Client: My target is a glycosyl transferase from Hyphomicrobiales: MPLTMRASWRERAVSKAPRFNLTACAIFREEAPFLAEWIRFHQSVGFEHFYLYNNFSTDDFKTVLEPFIQQGLVTLVDWPRPVGQLSAYKDCIRRHWREALWIGLFDIDEFLFAPDGRDVRSVLNAYRDLPGVCVWQAFYGSSGHVERPKGPLVEAYTMRAGPDITTAKTIVNPRMVYKPGVHLSKFLSGEAMDTHRRIIVPGMPPKLDILRINHYWSRSLADLDQKIRRGDASTSAPRDRDWHFDFESKLNVERDEAILKAMRRAG

The starting binder is a nanobody: QLQLVESGGGLVQAGGSMRLSCAASGSVSGYTLGWHRQAPGKQRELVAAIRGGGTYYDDSVKGRFTISRDNTKNTVYLQMNSLKVEDTAVYYCARWGEDDFPNAYWGQGTQVTVSS

Here is the predicted structure of the unmutated complex.
Amino acid sequence: MPLTMRASWRERAVSKAPRFNLTACAIFREEAPFLAEWIRFHQSVGFEHFYLYNNFSTDDFKTVLEPFIQQGLVTLVDWPRPVGQLSAYKDCIRRHWREALWIGLFDIDEFLFAPDGRDVRSVLNAYRDLPGVCVWQAFYGSSGHVERPKGPLVEAYTMRAGPDITTAKTIVNPRMVYKPGVHLSKFLSGEAMDTHRRIIVPGMPPKLDILRINHYWSRSLADLDQKIRRGDASTSAPRDRDWHFDFESKLNVERDEAILKAMRRAG
Amino acid sequence: QLQLVESGGGLVQAGGSMRLSCAASGSVSGYTLGWHRQAPGKQRELVAAIRGGGTYYDDSVKGRFTISRDNTKNTVYLQMNSLKVEDTAVYYCARWGEDDFPNAYWGQGTQVTVSS
């Protein structure tokens, strides 16, 4: 099986050069205030296209996305499916595997970058032999903001959790994905690894030096309250308010402005 | 319900070697498997893990310990060489779920004691 499957996916991998190098796929609900900054930021670090899946939004996301759609930067899909995150990833890979070398599978509150300011595409060139690259997260809290601040999110939320609160997301080679996952995908052969070429397991220390994700988990406290009332795209279960605010209280222990430093280095 | 049973622990002199085994009552193929240890008064810590062809080792054991598995026997192994007194702990086998970090099945543990 592996040798036959390797021959098959290698033939797909050697097809004509894909239209895009680095892309992202995200499902979203009620993210209109946040979409523009997320898109512009990721474009600035090397993302060339965005496959966005609307999941029951009632806000003004269409108006926000229209200029990006007209530029050919965003493919918007209406995805009215309960617990729709994994099915959206499957749909994205099925439709777009020929046109993207890499697809990052992560969320609108997650900002992926190289701390040294390099273009993410340049970093990923060192990992072309992997079916996916896992990127560790730093979890950011509200930084004391009760209401949503007016300026850029990345300037407002500067306080993060310690390294024991972490997880990862994966940038996948869509040609090699057998079954997409929220954090870890299954591949036709091989395993996704982090930028230090380690497999991802619970309890290992994160590596945030080559690539990292800032996960703006709560945003403002008002935004957190709204998020709790909505539920999330991976489950339909209501969120526990006491648990969420207790967790947020743990996310504001260390000032970390690495994303701002990376933006200055790029610039 | 998956059961994990560790064996192979005991007393060993510093500098010696020991091999731990963990037999699973169900399939281990396609899953992440690992070894943790817990010394007296300390938190349980990850020692080594394996998934597909990839491995992870804590820095304190790198070069001395080797994790391996036999999918046909549903067994994972930890070969421990050049043992040190600080390797003394209860060693636990674990198997994680396919996609979600927090869900694991644990064995009962096996004591490893390294004497000076």
């Amino acid at each position: 099986m592996p040798l036959t499957m390797r021959a098959s996916w290698r033939e797909r991998a050697v097809s004509k050069a894909p239209r895009f190098n680095l892309t992202a796929c995200a499902i979203f609900r009620e993210e209109a205030p946040f979409l523009a900054e997320w898109i512009r930021f990721h474009q600035s670090v090397g993302f060339e296209h965005f496959y966005l899946y609307n999941n029951f939004s009632t806000d003004d996301f269409k108006t926000v996305l229209e200029p990006f759609i007209q530029q050919g930067l965003v493919t918007l899909v209406d995805w009215p499916r309960p617990v729709g995150q994994l099915s959206a990833y499957k749909d994205c890979i099925r439709r777009h595997w020929r046109e993207a070398l890499w697809i990052g599978l992560f969320d609108i509150d997650e900002f992926l970058f190289a701390p040294d300011g390099r273009d993410v595409r340049s970093v990923l060139n060192a990992y072309r032999d992997l079916p996916g690259v896992c990127v560790w997260q730093a979890f950011y809290g509200s930084s004391g903001h009760v209401e949503r601040p007016k300026g850029p999110l990345v300037e407002a939320y500067t306080m993060r959790a310690g390294p024991d609160i972490t997880t990862a997301k994966t940038i996948v080679n869509p040609r090699m994905v057998y079954k997409p996952g929220v954090h870890l995908s299954k591949f036709l052969s091989g395993e996704a690894m982090d930028t230090h070429r380690r497999i991802i397991v619970p309890g290992m220390p994160p590596k945030l030096d080559i690539l990292r994700i800032n996960h703006y988990w709560s945003r403002s406290l008002a935004d957190l309250d709204q998020k709790i009332r909505r539920g999330d795209a991976s489950t339909s279960a209501p969120r526990d308010r006491d648990w969420h605010f207790d967790f947020e209280s743990k996310l504001n222990v260390e000032r970390d402005e690495a994303i701002l430093k990376a933006m200055r280095r790029a610039g | 319900q998956l059961q994990l049973v560790e064996s192979g622990g005991g007393l060993v002199q510093a500098g010696g070697s020991m091999r731990l085994s963990c037999a699973a009552s169900g399939s281990v193929s396609g899953y992440t498997l690992g070894w943790h240890r817990q010394a007296p008064g300390k938190q349980r810590e990850l020692v080594a893990a394996i998934r597909g062809g990839g491995t992870y080792y804590d820095d304190s054991v790198k070069g001395r310990f080797t994790i391996s598995r036999d999918n046909t026997k549903n067994t994972v192994y930890l070969q421990m060489n050049s043992l040190k007194v600080e390797d003394t702990a209860v060693y636990y086998c674990a198997r994680w779920g396919e996609d979600d970090f927090p869900n694991a099945y644990w064995g009962q543990g096996t004591q490893v004691t390294v004497s000076s």

How does it sit?

Consultant: The structures and outcomes I describe come from a computational model, so they are plausible but untested. Numbering runs sequentially along each chain, without an antibody scheme.

The nanobody covers a patch of target loops. Its T32 and A49 rest against target V201, framework L46 against M204, Y56 against R198 and M204, and W96 against P202. Binder F101 lies across the same largely hydrophobic surface. Salt bridges join binder R51 to target E191, and binder E98 to target K179 and K186.

Client: What about the binder substitutions T32L, Y56L and F101L together? T32 in CDR1 touches target V201, Y56 in CDR2 touches R198 and M204, and F101 in CDR3 touches L184 and I200 through P202.

Consultant: Predicted affinity is far lower, and the variant has no reliable placement. Leucine may replace the broad rings poorly or crowd position 32, but these effects can't be separated.

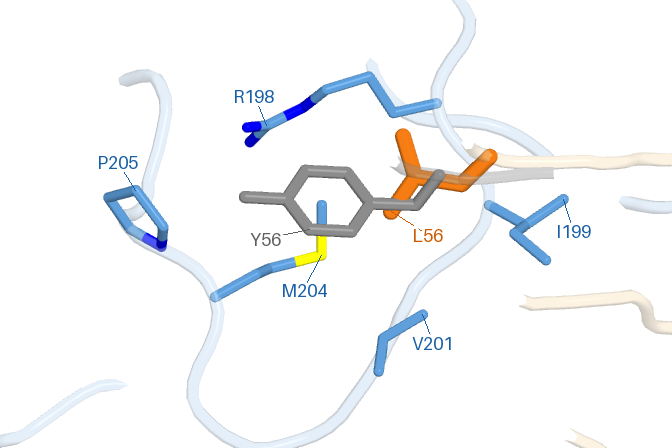
Y56L near target R198 and M204, with the old side chain gray, the new one orange and target residues blue. The close-ups each come from a single predicted structure, whose polar contacts are dashed; a bond that most other predictions lack is treated as absent in the text.

Client: And G54N? This CDR2 glycine only grazes target M193 and I199.

Consultant: Predicted affinity is higher, making this the current lead. N54 settles against both residues, and binder F101 gains contact with target H183. The added side chain probably covers surface that glycine leaves open.

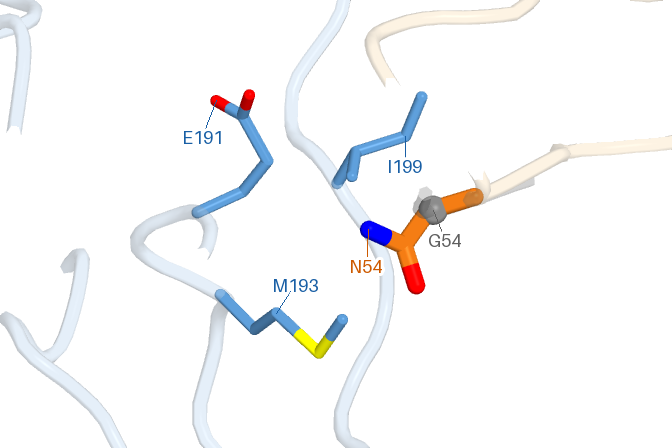
G54N beside target E191, M193 and I199.

Client: Suppose we add R51Y and Y56F. R51 pairs with target E191, lies against I199 and hydrogen bonds to the I200 backbone, while Y56 meets target R198 and M204.

Consultant: That gives much lower predicted affinity, with no dependable binding mode. Losing arginine's charge is a plausible cause, though the missing hydroxyl at 56 could matter too.

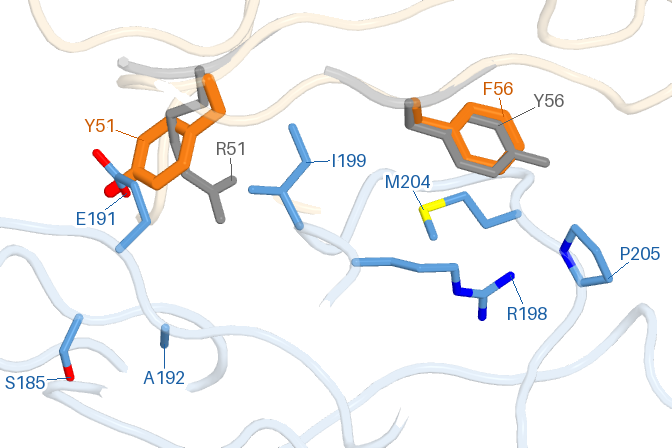
R51Y and Y56F laid onto the earlier design's pose, near target E191, R198, I199 and M204.

Client: How does F101Q fare? In the current lead, the ring touches target W136, T167, H183, L184, I200 and P202.

Consultant: Its predicted affinity is lower. Q101 merely brushes target P202, and binder L46 and W96 lose target V201. Binder D99 gains a hydrogen bond to the target L184 backbone, apparently too little to replace the ring's packing.

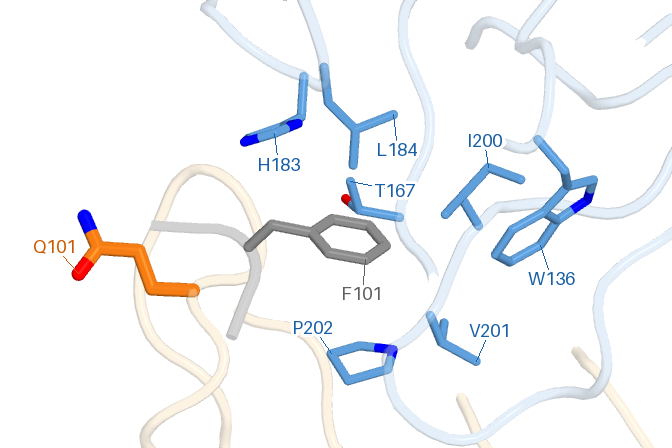
F101Q among target W136, H183, L184, I200 and P202.

Client: What of A49Y, I50T and G52R in CDR2? A49 contacts target V201, I50 skims I199, and G52 has no lasting contact.

Consultant: Predicted affinity is lower. Y49 still meets target V201, while T50 and R52 find no steady partner. The binder shifts, making some new contacts, but its R51, N54 and Y56 lose packing against target E191, I199 and M204 respectively. Tyrosine's bulk may cause the shift, though this variant doesn't isolate it.

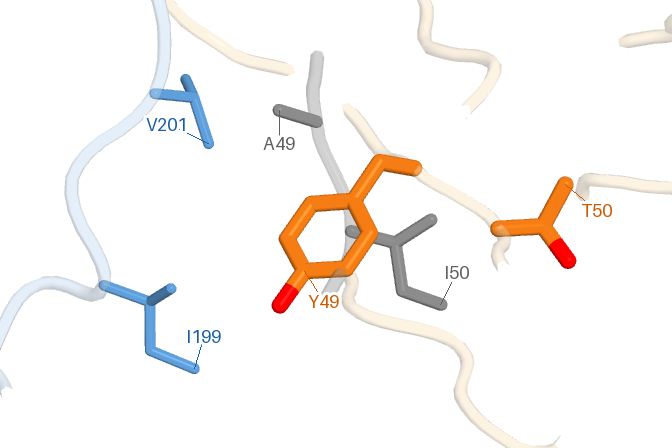
A49Y and I50T beside target I199 and V201.

Client: E98 in CDR3 forms salt bridges with target K179 and K186. What does E98D do?

Consultant: Predicted affinity is essentially unchanged, so the current lead keeps E98. Aspartate makes the same bridges, suggesting that either length can deliver the charge.

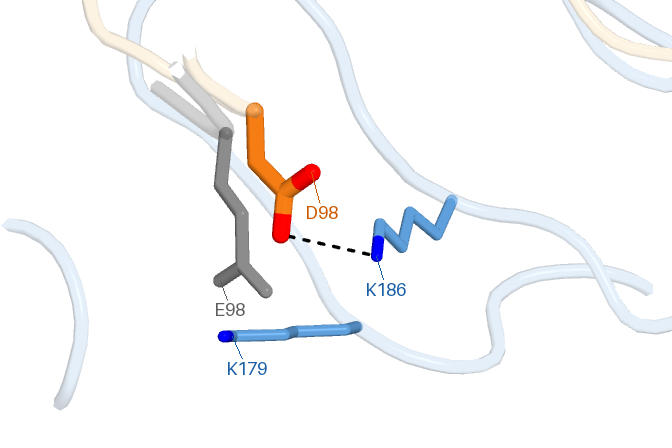
E98D with target K179 and K186.

Client: And F101Q with P102K? F101 covers the patch around target L184 and P202, while its neighbour P102 has no stable target contact.

Consultant: The pair leaves predicted affinity about level and isn't carried forward. Q101 hydrogen bonds to target T167 and rests on P202, and binder D99 reaches target G181. Since F101Q alone does worse, K102 seems to compensate. It has no steady partner, so it may work by reshaping CDR3.

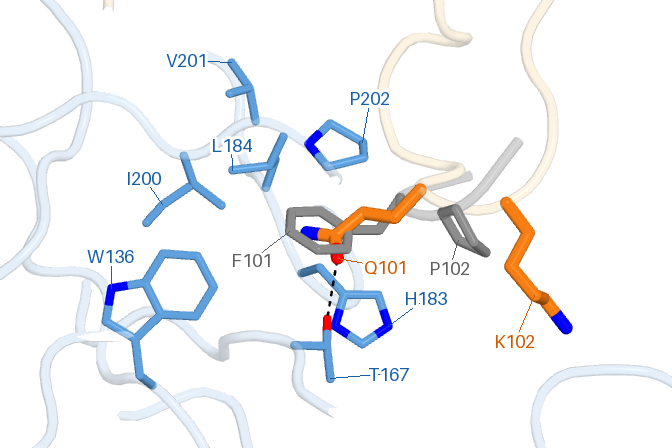
F101Q and P102K near target T167, L184 and P202.

Client: What about N54G with E98P? N54 lies against target M193 and I199, and E98 pairs with the target lysines.

Consultant: Predicted affinity comes out lower. G54 hardly reaches its neighbours, P98 only grazes target K186, and binder F101 loses target T167. Lost packing and lost charge could both contribute.

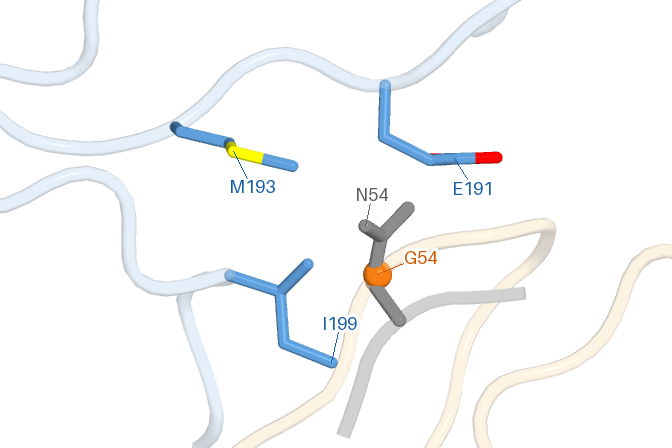
N54G beside target E191, M193 and I199.

Client: G53 in CDR2 makes no persistent target contact. Does G53K matter?

Consultant: There is no real change in predicted affinity, and the current lead stands. The lysine finds no regular partner either, which probably explains it.

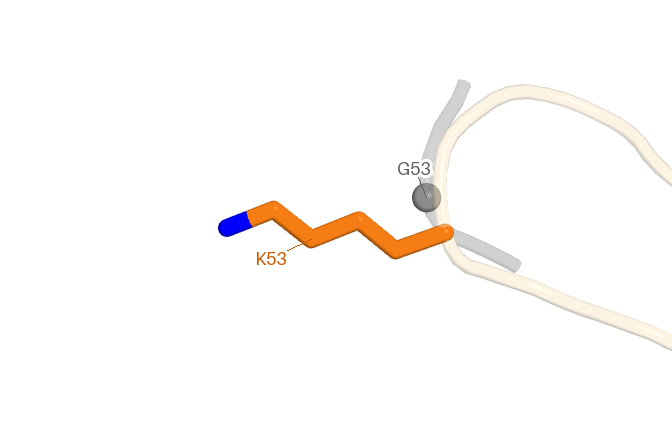
G53K, with no target residue close enough to be drawn.

Client: And N54T, where asparagine touches target M193 and I199?

Consultant: With threonine, predicted affinity is lower. It keeps target I199 but loses M193, perhaps because its branched side chain has less reach.

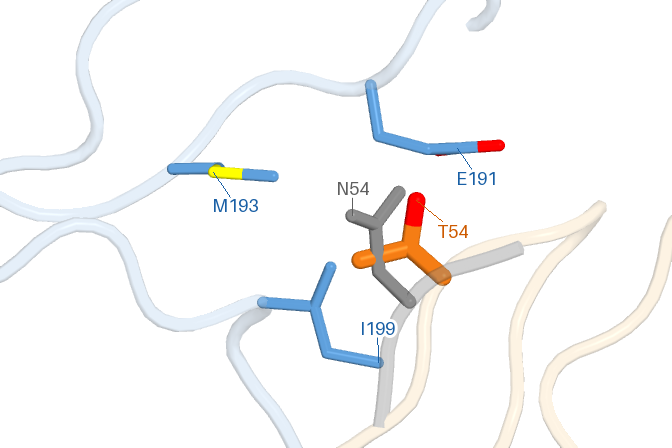
N54T near target E191, M193 and I199.

Client: Consider L33F, N54G and F101A. L33 in CDR1 has no steady target contact, N54 meets target M193 and I199, and F101 covers the hydrophobic patch.

Consultant: Together they lower predicted affinity. Neither F33 nor A101 engages the target, and G54 only skims it. The binder moves, gaining a backbone hydrogen bond from T55 to target I199, while its L46 and W96 leave target V201. Removing the ring is a likely contributor, but it isn't tested alone.

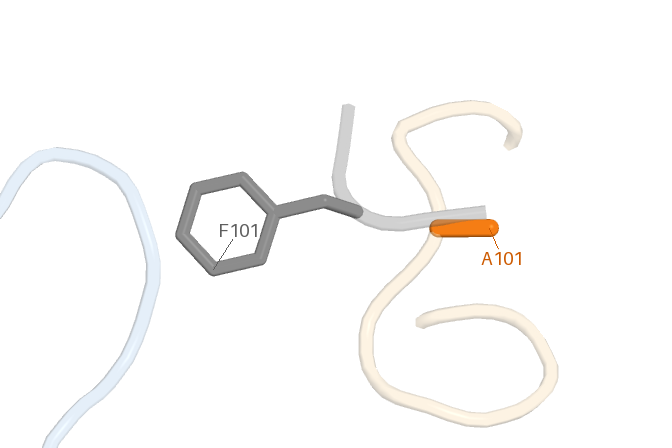
F101A, with the old binder laid onto the new pose and no target residue close enough to be drawn.

Client: How about A49V alone? A49 sits against target V201.

Consultant: Predicted affinity is far lower. V49 still touches target V201, but binder W96 no longer does. That hardly explains so large a drop, though the space may be too tight for anything bigger than alanine.

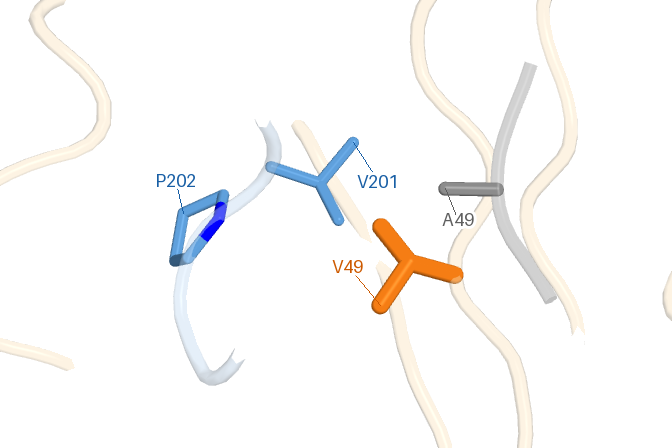
A49V beside target V201 and P202.

Client: What happens with N54G, E98D and P102K? N54 touches target M193 and I199, E98 bridges to target K179 and K186, and P102 has no firm contact.

Consultant: Predicted affinity is higher, and all three substitutions pass into the current lead. G54 just brushes target I199, D98 keeps the bridges, and K102 has no steady partner. Binder D99 now nestles against target G181 and V182 and hydrogen bonds to the V182 backbone. A better seated CDR3 may outweigh the lost asparagine packing, but no single substitution can take the credit.

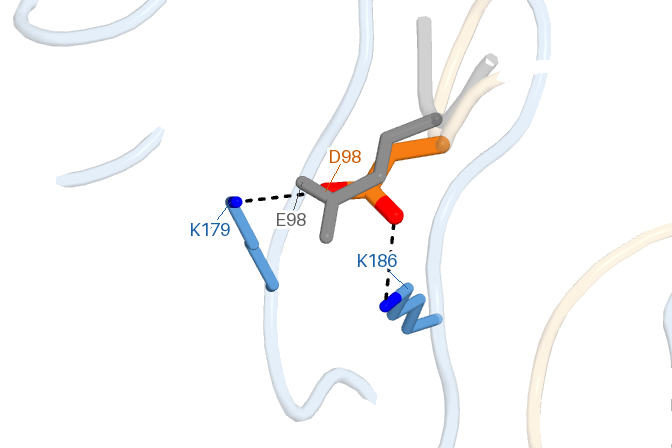
E98D between target K179 and K186.

Client: From there, what about F101Q with N103T? F101 contacts target W136, T167, H183, L184 and I200 through P202, while N103 in CDR3 has no consistent contact.

Consultant: This variant has higher predicted affinity and becomes the current lead. Q101 lies against target L184 and P202 and hydrogen bonds to the I200 backbone, while T103 makes no steady contact. Binder T55 pairs backbones with target I199, Y56 reaches P205, and D100 meets H183, although binder D98 loses its bridge to target K179. Glutamine's amide seems useful when the surrounding loop positions it well, but the share due to T103 is unknown.

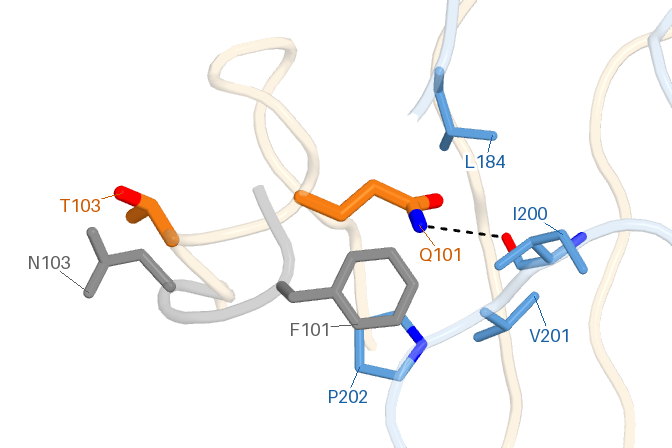
F101Q and N103T near target L184, I200 and P202, with the old binder laid onto the new pose.

Client: Binder G52 now lightly touches target E191. What does G52R do?

Consultant: It lowers predicted affinity. R52 hydrogen bonds to the target F187 backbone, and the binder G53 backbone to target E191. However, binder T55 loses its bond to target I199 and Y56 leaves P205, which suggests CDR2 is pulled out of position.

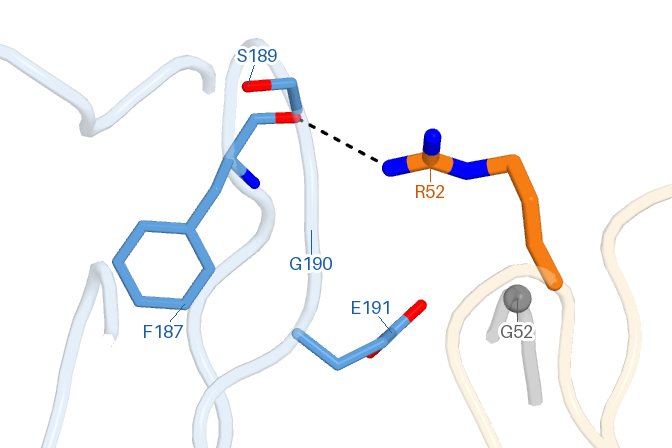
G52R near target F187, S189, G190 and E191.

Client: And G52H, at that same glycine beside target E191?

Consultant: Predicted affinity is lower here too. H52 scarcely touches target E191. Binder G53, T55 and Y56 change as they do with arginine, and D98 loses its bridge to target K186. The loop may need glycine's small size or flexibility.

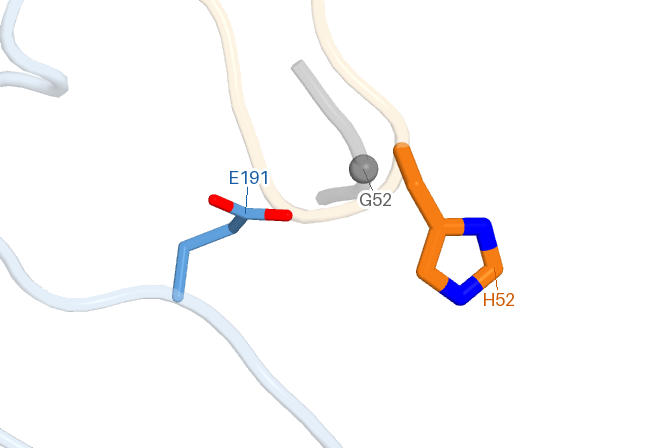
G52H beside target E191.

Client: Which design is best overall?

Consultant: The one carrying E98D, F101Q, P102K and N103T, with position 54 back to glycine. Its predicted affinity is far higher than the starting design's, and its interface is modelled with confidence. Its sequence is: QLQLVESGGGLVQAGGSMRLSCAASGSVSGYTLGWHRQAPGKQRELVAAIRGGGTYYDDSVKGRFTISRDNTKNTVYLQMNSLKVEDTAVYYCARWGDDDQKTAYWGQGTQVTVSS

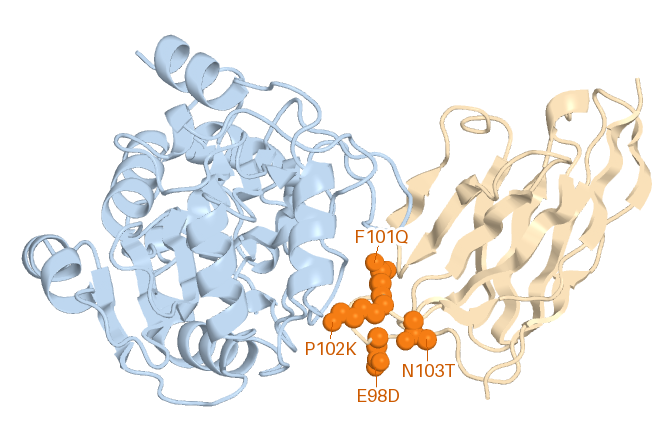
The whole final complex, with the target pale blue, the binder pale orange and side chains that differ from the start as orange spheres.

Client: So what does this target want from a binder?

Consultant: The predictions favor close packing over target V201, P202 and M204, supplied by binder T32, L46, a small A49, and aromatic Y56 and W96. Around that, they favor arginine at 51 facing target E191, an acid at 98 facing target K186, and hydrogen bonds to the target's backbone from binder T55, D100 and Q101. Position 101 suits phenylalanine, or glutamine when accompanied by D98, K102 and T103.

They argue against enlarging A49, putting bulky residues at 52, using threonine at 54, or removing the ring at 101 without changing the neighbouring loop. Variants that drop the charge at 51 or 98 also fare worse, though each carries another substitution.